An arginine on a helix, overlooking the edge of a β-sheet, is the landmark of this site on a DUF600 family protein from Propionibacteriales. Our binder is a 67-residue minibinder. All structures and binding effects here are model predictions, not experimental findings.

The target: MKDEAQESLTAVAKALARAASAGWTRAELRITAAGGMTETEVDVQLADGSVDTSAGLDREGRVAAYELRERMYEVGKGSWYNARVVLVPSGEVSVEFDYERPPFDGDADAELLIADQESWPRDAELLPVWHPSRG

The starting binder: EPVFELERSGDTLTATSVRPLPEDAEREIEFDGLVVTLPADTITARIERLPDGAYRVRLRQAYRAPR

Co-folded model of the target and the binder:
């Protein structure tokens, strides 16, 4: 991962820690993005096993999530559509990036997806079969 | 001047933002006497009544990059 992308991931993790409710044992951020649009959801697991789904990132954290995707762009490969970031109180962070499933749970307009391909292009053979720019 | 459009389906209330970002203010909404504070840039809040009578609130926020 490039140094700039690593900086963004660190900023995301710090924002996730700030968002986590008191007594948290695991925080999970899900990111879905294409074009200039990024959407986020936060789940916070508590010591009693319950999950607080009402947490949100502050603006700095939302900007960092957008920048993470932008900074992970690689010529030919593009960038990911979905990511999952998991943080534990020890400070350990794990992350998964998904280049294959549609962003926004498949609800993105074709226009947004086409604009995303124009801005962060993938080689044609790497576009998923559902992508409107494919073919 | 409402910022959310509310839709109720059974035990679920969905609040969807009707105005474009940016708005850095929290908003309150009410469902069956429960007051929920929505953080800035919330685009969707789903409030579900669970079988045990508790409520679950799930939030989604958006960020649109400046042009």
């Amino acid at each position: 991962m490039k140094d700039e992308a690593q900086e963004s991931l660190t900023a995301v993790a710090k924002a996730l820690a700030r968002a986590a409710s008191a007594g948290w044992t695991r925080a999970e951020l899900r990111i879905t993005a294409a074009g200039g649009m990024t959407e986020t959801e936060v789940d916070v697991q508590l010591a009693d096993g319950s999950v607080d789904t009402s947490a949100g990132l502050d603006r700095e954290g939302r900007v960092a999530a957008y920048e993470l995707r932008e900074r992970m762009y690689e010529v030919g490969k593009g960038s990911w559509y979905n990511a999952r970031v998991v943080l534990v109180p020890s400070g350990e962070v794990s992350v998964e990036f998904d280049y294959e499933r549609p962003p926004f749970d498949g609800d993105a307009d074709a226009e947004l997806l086409i604009a995303d391909q124009e801005s962060w292009p993938r080689d044609a053979e790497l576009l998923p079969v559902w992508h409107p720019s494919r073919g | 001047e409402p910022v959310f459009e509310l839709e109720r389906s059974g035990d679920t209330l969905t609040a969807t933002s009707v105005r474009p970002l940016p708005e850095d203010a929290e908003r309150e909404i009410e469902f069956d006497g429960l007051v929920v504070t929505l953080p800035a840039d919330t685009i969707t809040a789903r409030i579900e009544r669970l079988p045990d009578g508790a409520y679950r609130v799930r939030l989604r926020q958006a960020y649109r990059a400046p042009r």

That landmark is target Arg62. The binder's last strand runs beside it, pairing backbone to backbone with target Thr38 and Thr40, and with Thr53 and Ser54 in a nearby loop. Each design is made from, and compared with, the best one so far, which we call the template.

What does Tyr63Arg do in the binder's last strand?

Result: The predicted effect is negative. Tyr63 pairs with the backbone of target Thr38 and rests against target Arg62, Val63 and Tyr66. With arginine, no reliable binding mode emerges. A flexible cation probably suits this patch less well than a ring, especially beside another arginine.

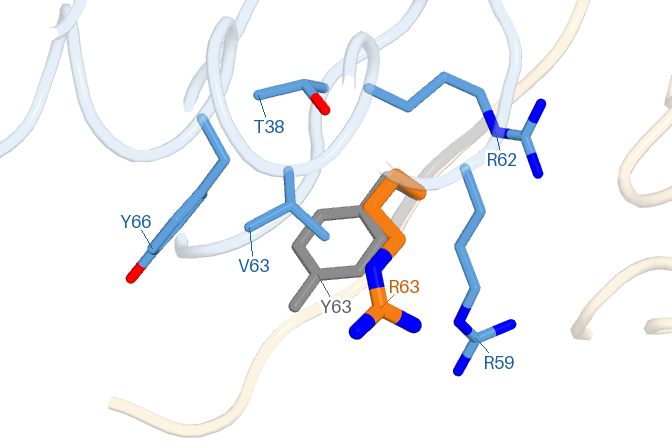
Tyr63Arg near target Arg62, Val63 and Tyr66, with the old side chain in gray, the new one in orange and target residues in blue. Each close-up shows one of several predicted models, with close polar atoms joined by dashes; some don't hold up in repeat predictions, and the text doesn't count them.

How does Ala65Pro fare in the binder's tail?

Result: Predicted affinity is much higher, and this becomes the template. Ala65 touches target Tyr66 and Gly36, with a backbone hydrogen bond to the glycine. Proline keeps only the Tyr66 contact, while binder Asp24 gains a salt bridge to target Arg62. A stiffer tail, with one ring lying against another, may outweigh the lost bond.

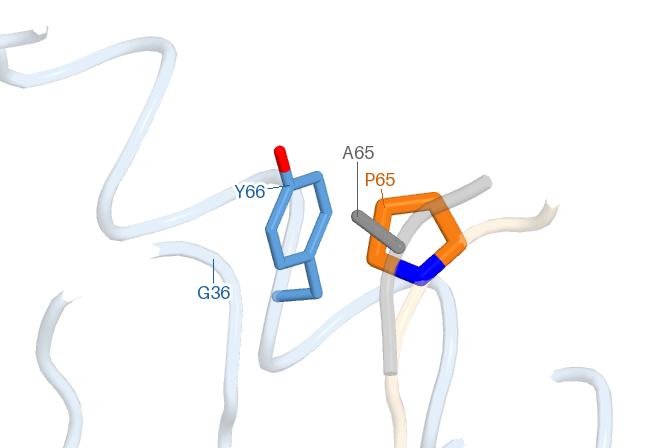
Ala65Pro with target Gly36 and Tyr66.

What about Ala62Ser, in the last strand?

Result: This is a poorer predicted binder. Both side chains only graze target Met37, Thr38, Glu39 and Arg62, so the contacts do not explain the loss.

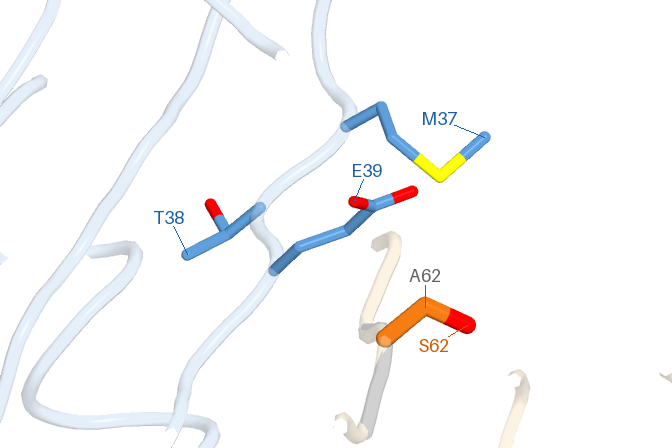
Ala62Ser beside target Met37, Thr38 and Glu39.

What happens with Asp41Pro, in a binder loop?

Result: The edit is predicted to weaken binding sharply. Asp41 leans on target Arg62 and forms a salt bridge with it, whereas the proline variant finds no dependable placement. Proline removes the charge and also restricts the backbone, and this design alone cannot separate the two effects.

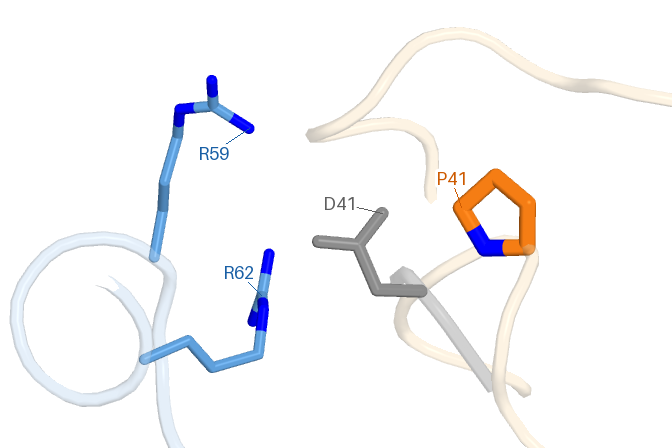
Asp41Pro laid onto the template's pose, near target Arg59 and Arg62.

And Arg64Gln, just past the end of the last strand?

Result: It is predicted to be very harmful. Arg64 lies against target Met37, and with glutamine the position of the binder becomes uncertain. Arginine's long stem may cover the methionine better, though that contact hardly accounts for so large a drop.

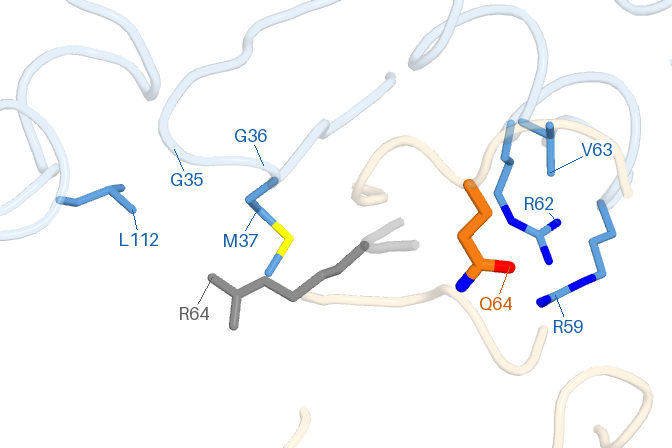
Arg64Gln laid onto the template's pose, near target Gly36 and Met37.

What comes of combining the loop edits Glu23Gln and Asp41Ala with the strand edit Ala62Arg?

Result: Together they are predicted to strengthen binding, and all three enter the template. Binder Arg62 reaches where alanine barely could, lying along target Met37 and Glu39 and forming a salt bridge with the glutamate. Gln23 hydrogen-bonds to target Arg62, where Glu23 had no lasting contact. Ala41 still touches that arginine, but the salt bridges to it from binder positions 41 and 24 are gone.

No single edit can take the credit. Still, a design can evidently do without the charge at 41, which suggests that proline's problem there is its backbone.

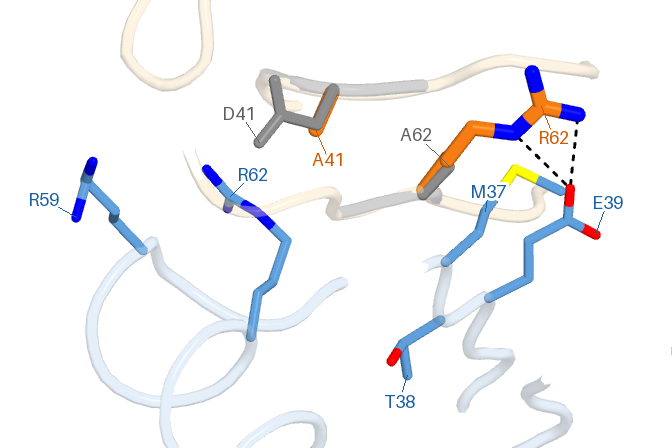
Ala62Arg and Asp41Ala with target Met37, Glu39 and Arg62.

How does Gln61Tyr play out, midway along the last strand?

Result: Predicted affinity is far lower. Gln61 pairs with the backbone of target Thr40, nestles against target Gly56 and Arg62, and hydrogen-bonds to the backbone of target Leu57. The tyrosine variant has no convincing pose. Its ring is probably too bulky to fit here and make the amide's bond.

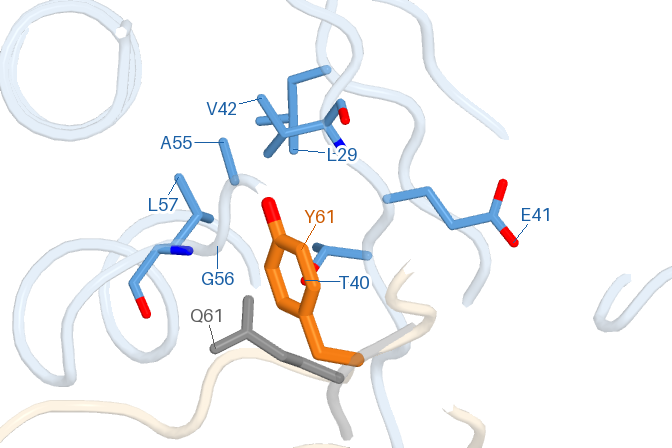
Gln61Tyr laid onto the template's pose, near target Thr40, Gly56 and Leu57.

What is the effect of Ile43Ala, in the binder's next-to-last strand?

Result: The predicted effect is positive, and the edit is carried forward. Isoleucine and alanine both merely brush target Glu39. Elsewhere, binder Asp24 regains its salt bridge to target Arg62 as Gln23 loses its hydrogen bonds there. A smaller side chain may give its neighbours room, but the contacts offer no clear cause.

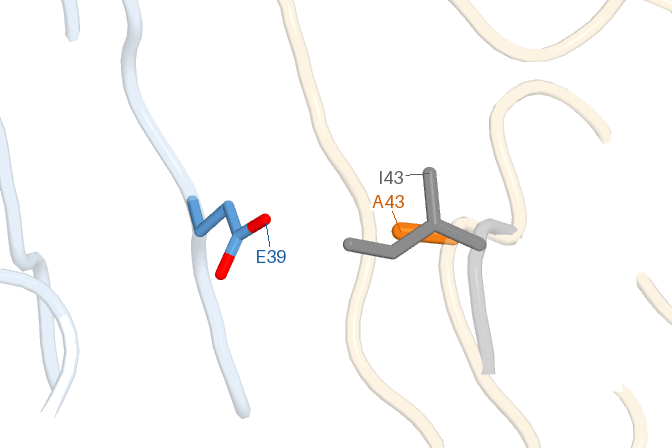
Ile43Ala near target Glu39.

Where does Arg60Tyr, in the last strand, lead?

Result: It gives a much poorer predicted binder. Arg60 lies across target Glu39 and Glu41, forming salt bridges with both and with target Asp105. With tyrosine, the complex cannot be placed with confidence, plausibly because a neutral ring leaves this acidic cluster without its positive partner.

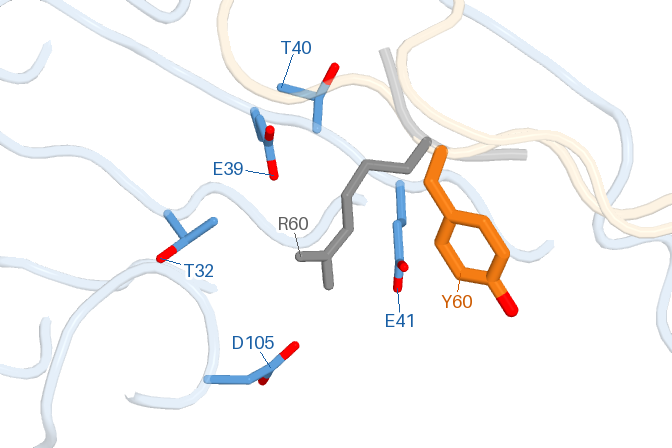
Arg60Tyr laid onto the template's pose, facing target Glu39, Glu41 and Asp105.

What does Arg56Gly do, earlier in the same strand?

Result: The edit is predicted to be harmful. Arg56 only skims target Thr53, and glycine has no lasting contact. At target Arg62, binder Gln23 again replaces Asp24 as the partner. Glycine is a poor strand former, so the cost may lie in loosening the binder's pairing edge.

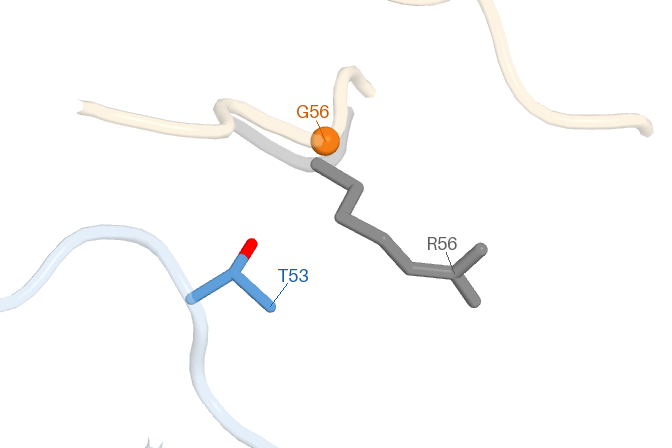
Arg56Gly near target Thr53.

What if the binder takes Pro20Ala in a loop, with Phe31Tyr and Arg62Ile in strands?

Result: Predicted affinity is much lower, and no trustworthy pose remains. Neither Pro20 nor Phe31 steadily touches the target, while binder Arg62 engages target Met37 and Glu39. Isoleucine cannot make that salt bridge, a likely cost, but the other edits could also disturb the fold.

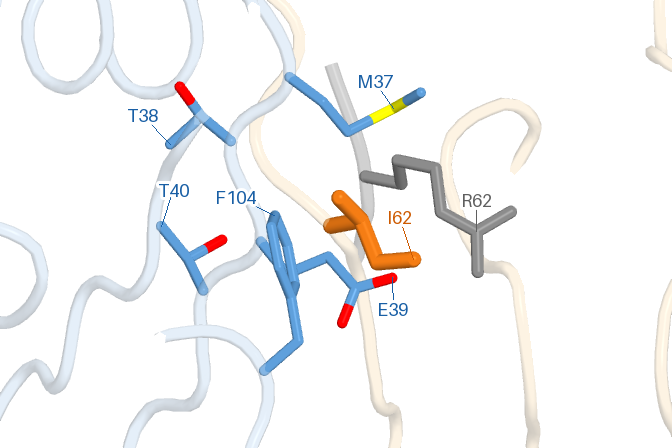
Arg62Ile laid onto the template's pose, beside target Met37 and Glu39.

How do Arg58Tyr, Arg62Asp and Arg64Met fare together, along the last strand and tail?

Result: The predicted effect is strongly negative, with the binding mode unresolved. Binder Arg58 touches target Thr53 and forms a salt bridge with target Asp43, despite target Arg30 nearby. Tyrosine cannot keep that bridge, Asp62 would put an acid beside target Glu39, and Met64 replaces the arginine resting on target Gly36 and Met37. Any of these could contribute.

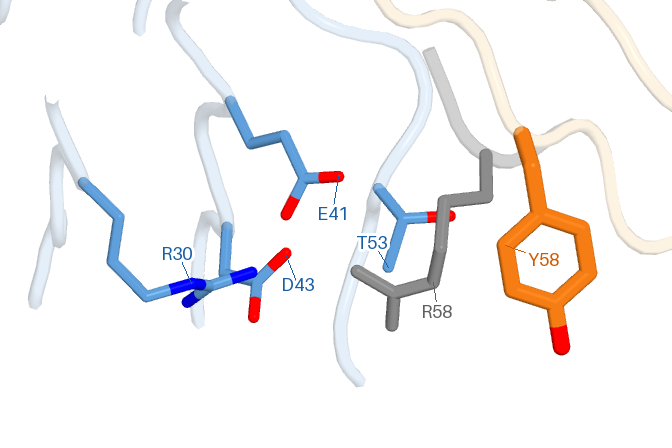
Arg58Tyr laid onto the template's pose, near target Arg30, Asp43 and Thr53.

What about Arg58Ile, Arg60Lys and Tyr63Leu, all in the last strand?

Result: This set is predicted to weaken binding greatly, and it yields no reliable complex. Isoleucine cannot pair with target Asp43, and leucine lacks the flat ring that lay against the target helix. Lysine stays positive but may not span the acidic cluster as arginine's broad tip does. The individual costs are unknown.

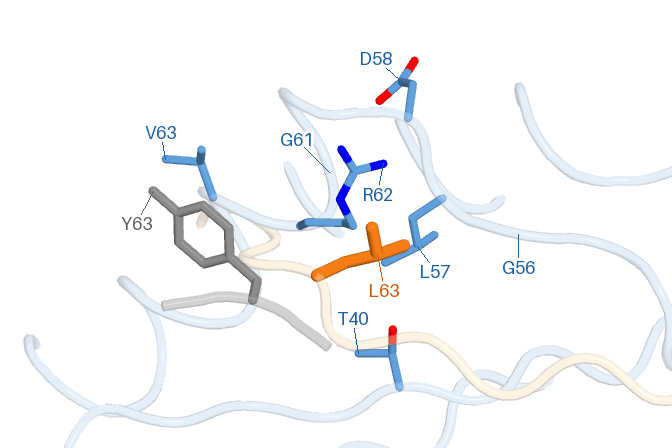
Tyr63Leu laid onto the template's pose, near target Thr40, Arg62 and Val63.

What happens when the loop edit Asp24Glu joins the strand edits Val57Arg and Arg60Lys?

Result: The combination is predicted to be highly harmful, leaving the pose in doubt. Binder Asp24 forms salt bridges with target Arg59 and Arg62, and glutamate would change its reach. Val57 bonds through its backbone to target Thr53 and Ser54, where a long arginine might crowd the pairing. Lys60 is again a suspect, though it is never tested alone.

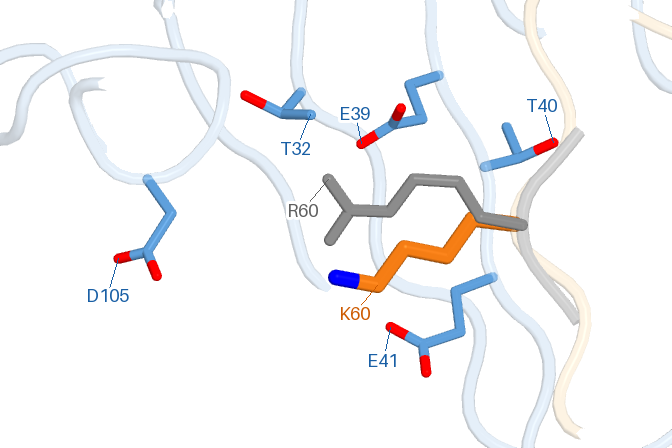
Arg60Lys with target Glu39, Glu41 and Asp105.

How does Pro65Arg compare, back in the tail?

Result: The edit is predicted to be harmless but no real help, so proline stays. Arginine keeps the contact with target Tyr66 and adds salt bridges to target Glu67 and Glu70. Binder Tyr63 gains contacts with target Thr38 and Thr40 but leaves target Val63. Meanwhile, binder Arg60 lets go of target Asp105, and binder Gln61 of target Arg62. The gains and losses appear to cancel.

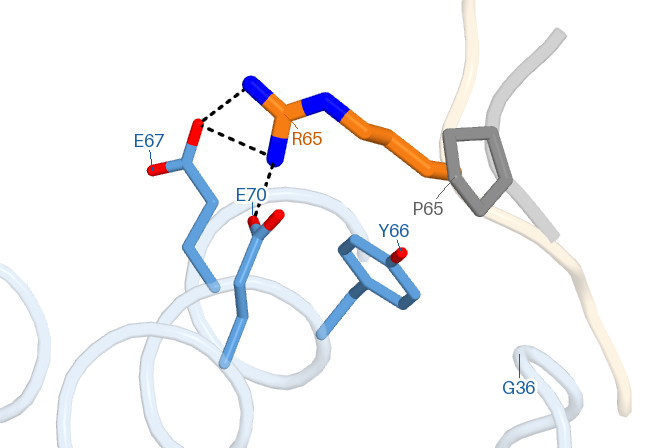
Pro65Arg with target Tyr66, Glu67 and Glu70.

What do Gln61Tyr, Tyr63Phe and Pro65Arg do together, in the last strand and tail?

Result: Predicted affinity is far lower. The binder shifts, with Tyr61 pairing to target Thr38 instead of Thr40. Phe63 still lies on target Arg62, Val63 and Tyr66 but loses its backbone pairing, and Arg65 moves to target Trp120. Binder Glu26 replaces Asp24 at target Arg62. Tyr61 is the likeliest cause, given its earlier showing alone.

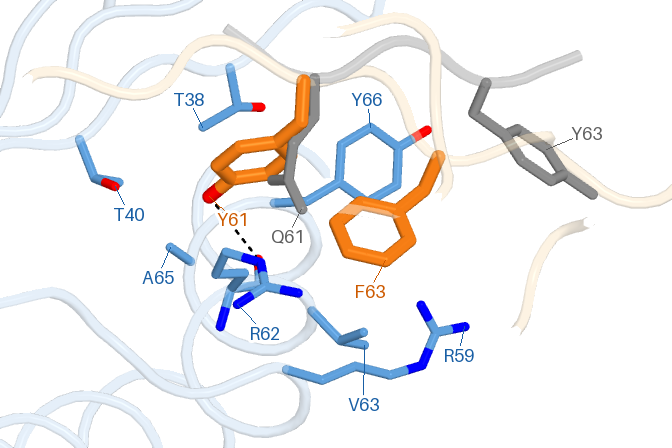
Gln61Tyr and Tyr63Phe near target Thr38, Thr40, Arg62 and Tyr66, with the old binder laid onto the new pose.

The best design overall carries Glu23Gln, Asp41Ala, Ile43Ala, Ala62Arg and Ala65Pro. It is a far better predicted binder than the start, with a confidently modelled interface.

Its sequence: EPVFELERSGDTLTATSVRPLPQDAEREIEFDGLVVTLPAATATARIERLPDGAYRVRLRQRYRPPR

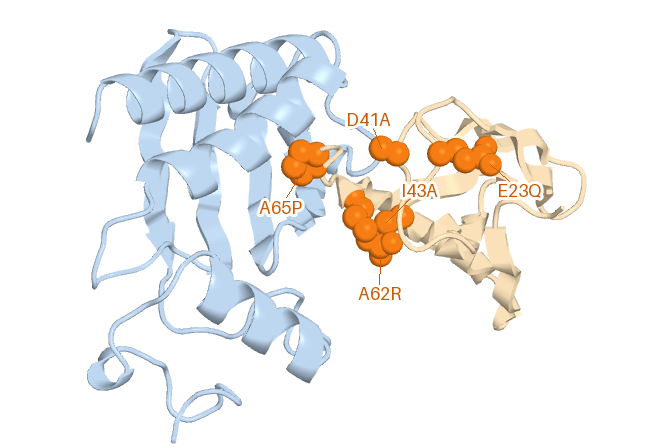
The final complex, with the target in pale blue, the binder in pale orange and the side chains that differ from the start as orange spheres.

So what does this target want? The predictions favor a binder strand, positions 57 to 63, that pairs in register with target Thr38, Thr40, Thr53 and Ser54. Along it they favor arginine at 60 for the cluster of target Glu39, Glu41 and Asp105, a slim amide at 61 for the target Leu57 backbone, and tyrosine at 63 against the helix. Arginine at 64 covers target Met37, and proline or arginine suits 65, beside target Tyr66. Alanine is favored over isoleucine at 43.

Arginines at binder positions 58 and 62, and Asp24 facing target Arg59 and Arg62, also match the site's charges, though they are only tested alongside other edits. The predictions argue against proline at 41, glycine at 56, a bulky ring at 61, serine at 62, and stripping positive charge from the strand that faces the target's acids.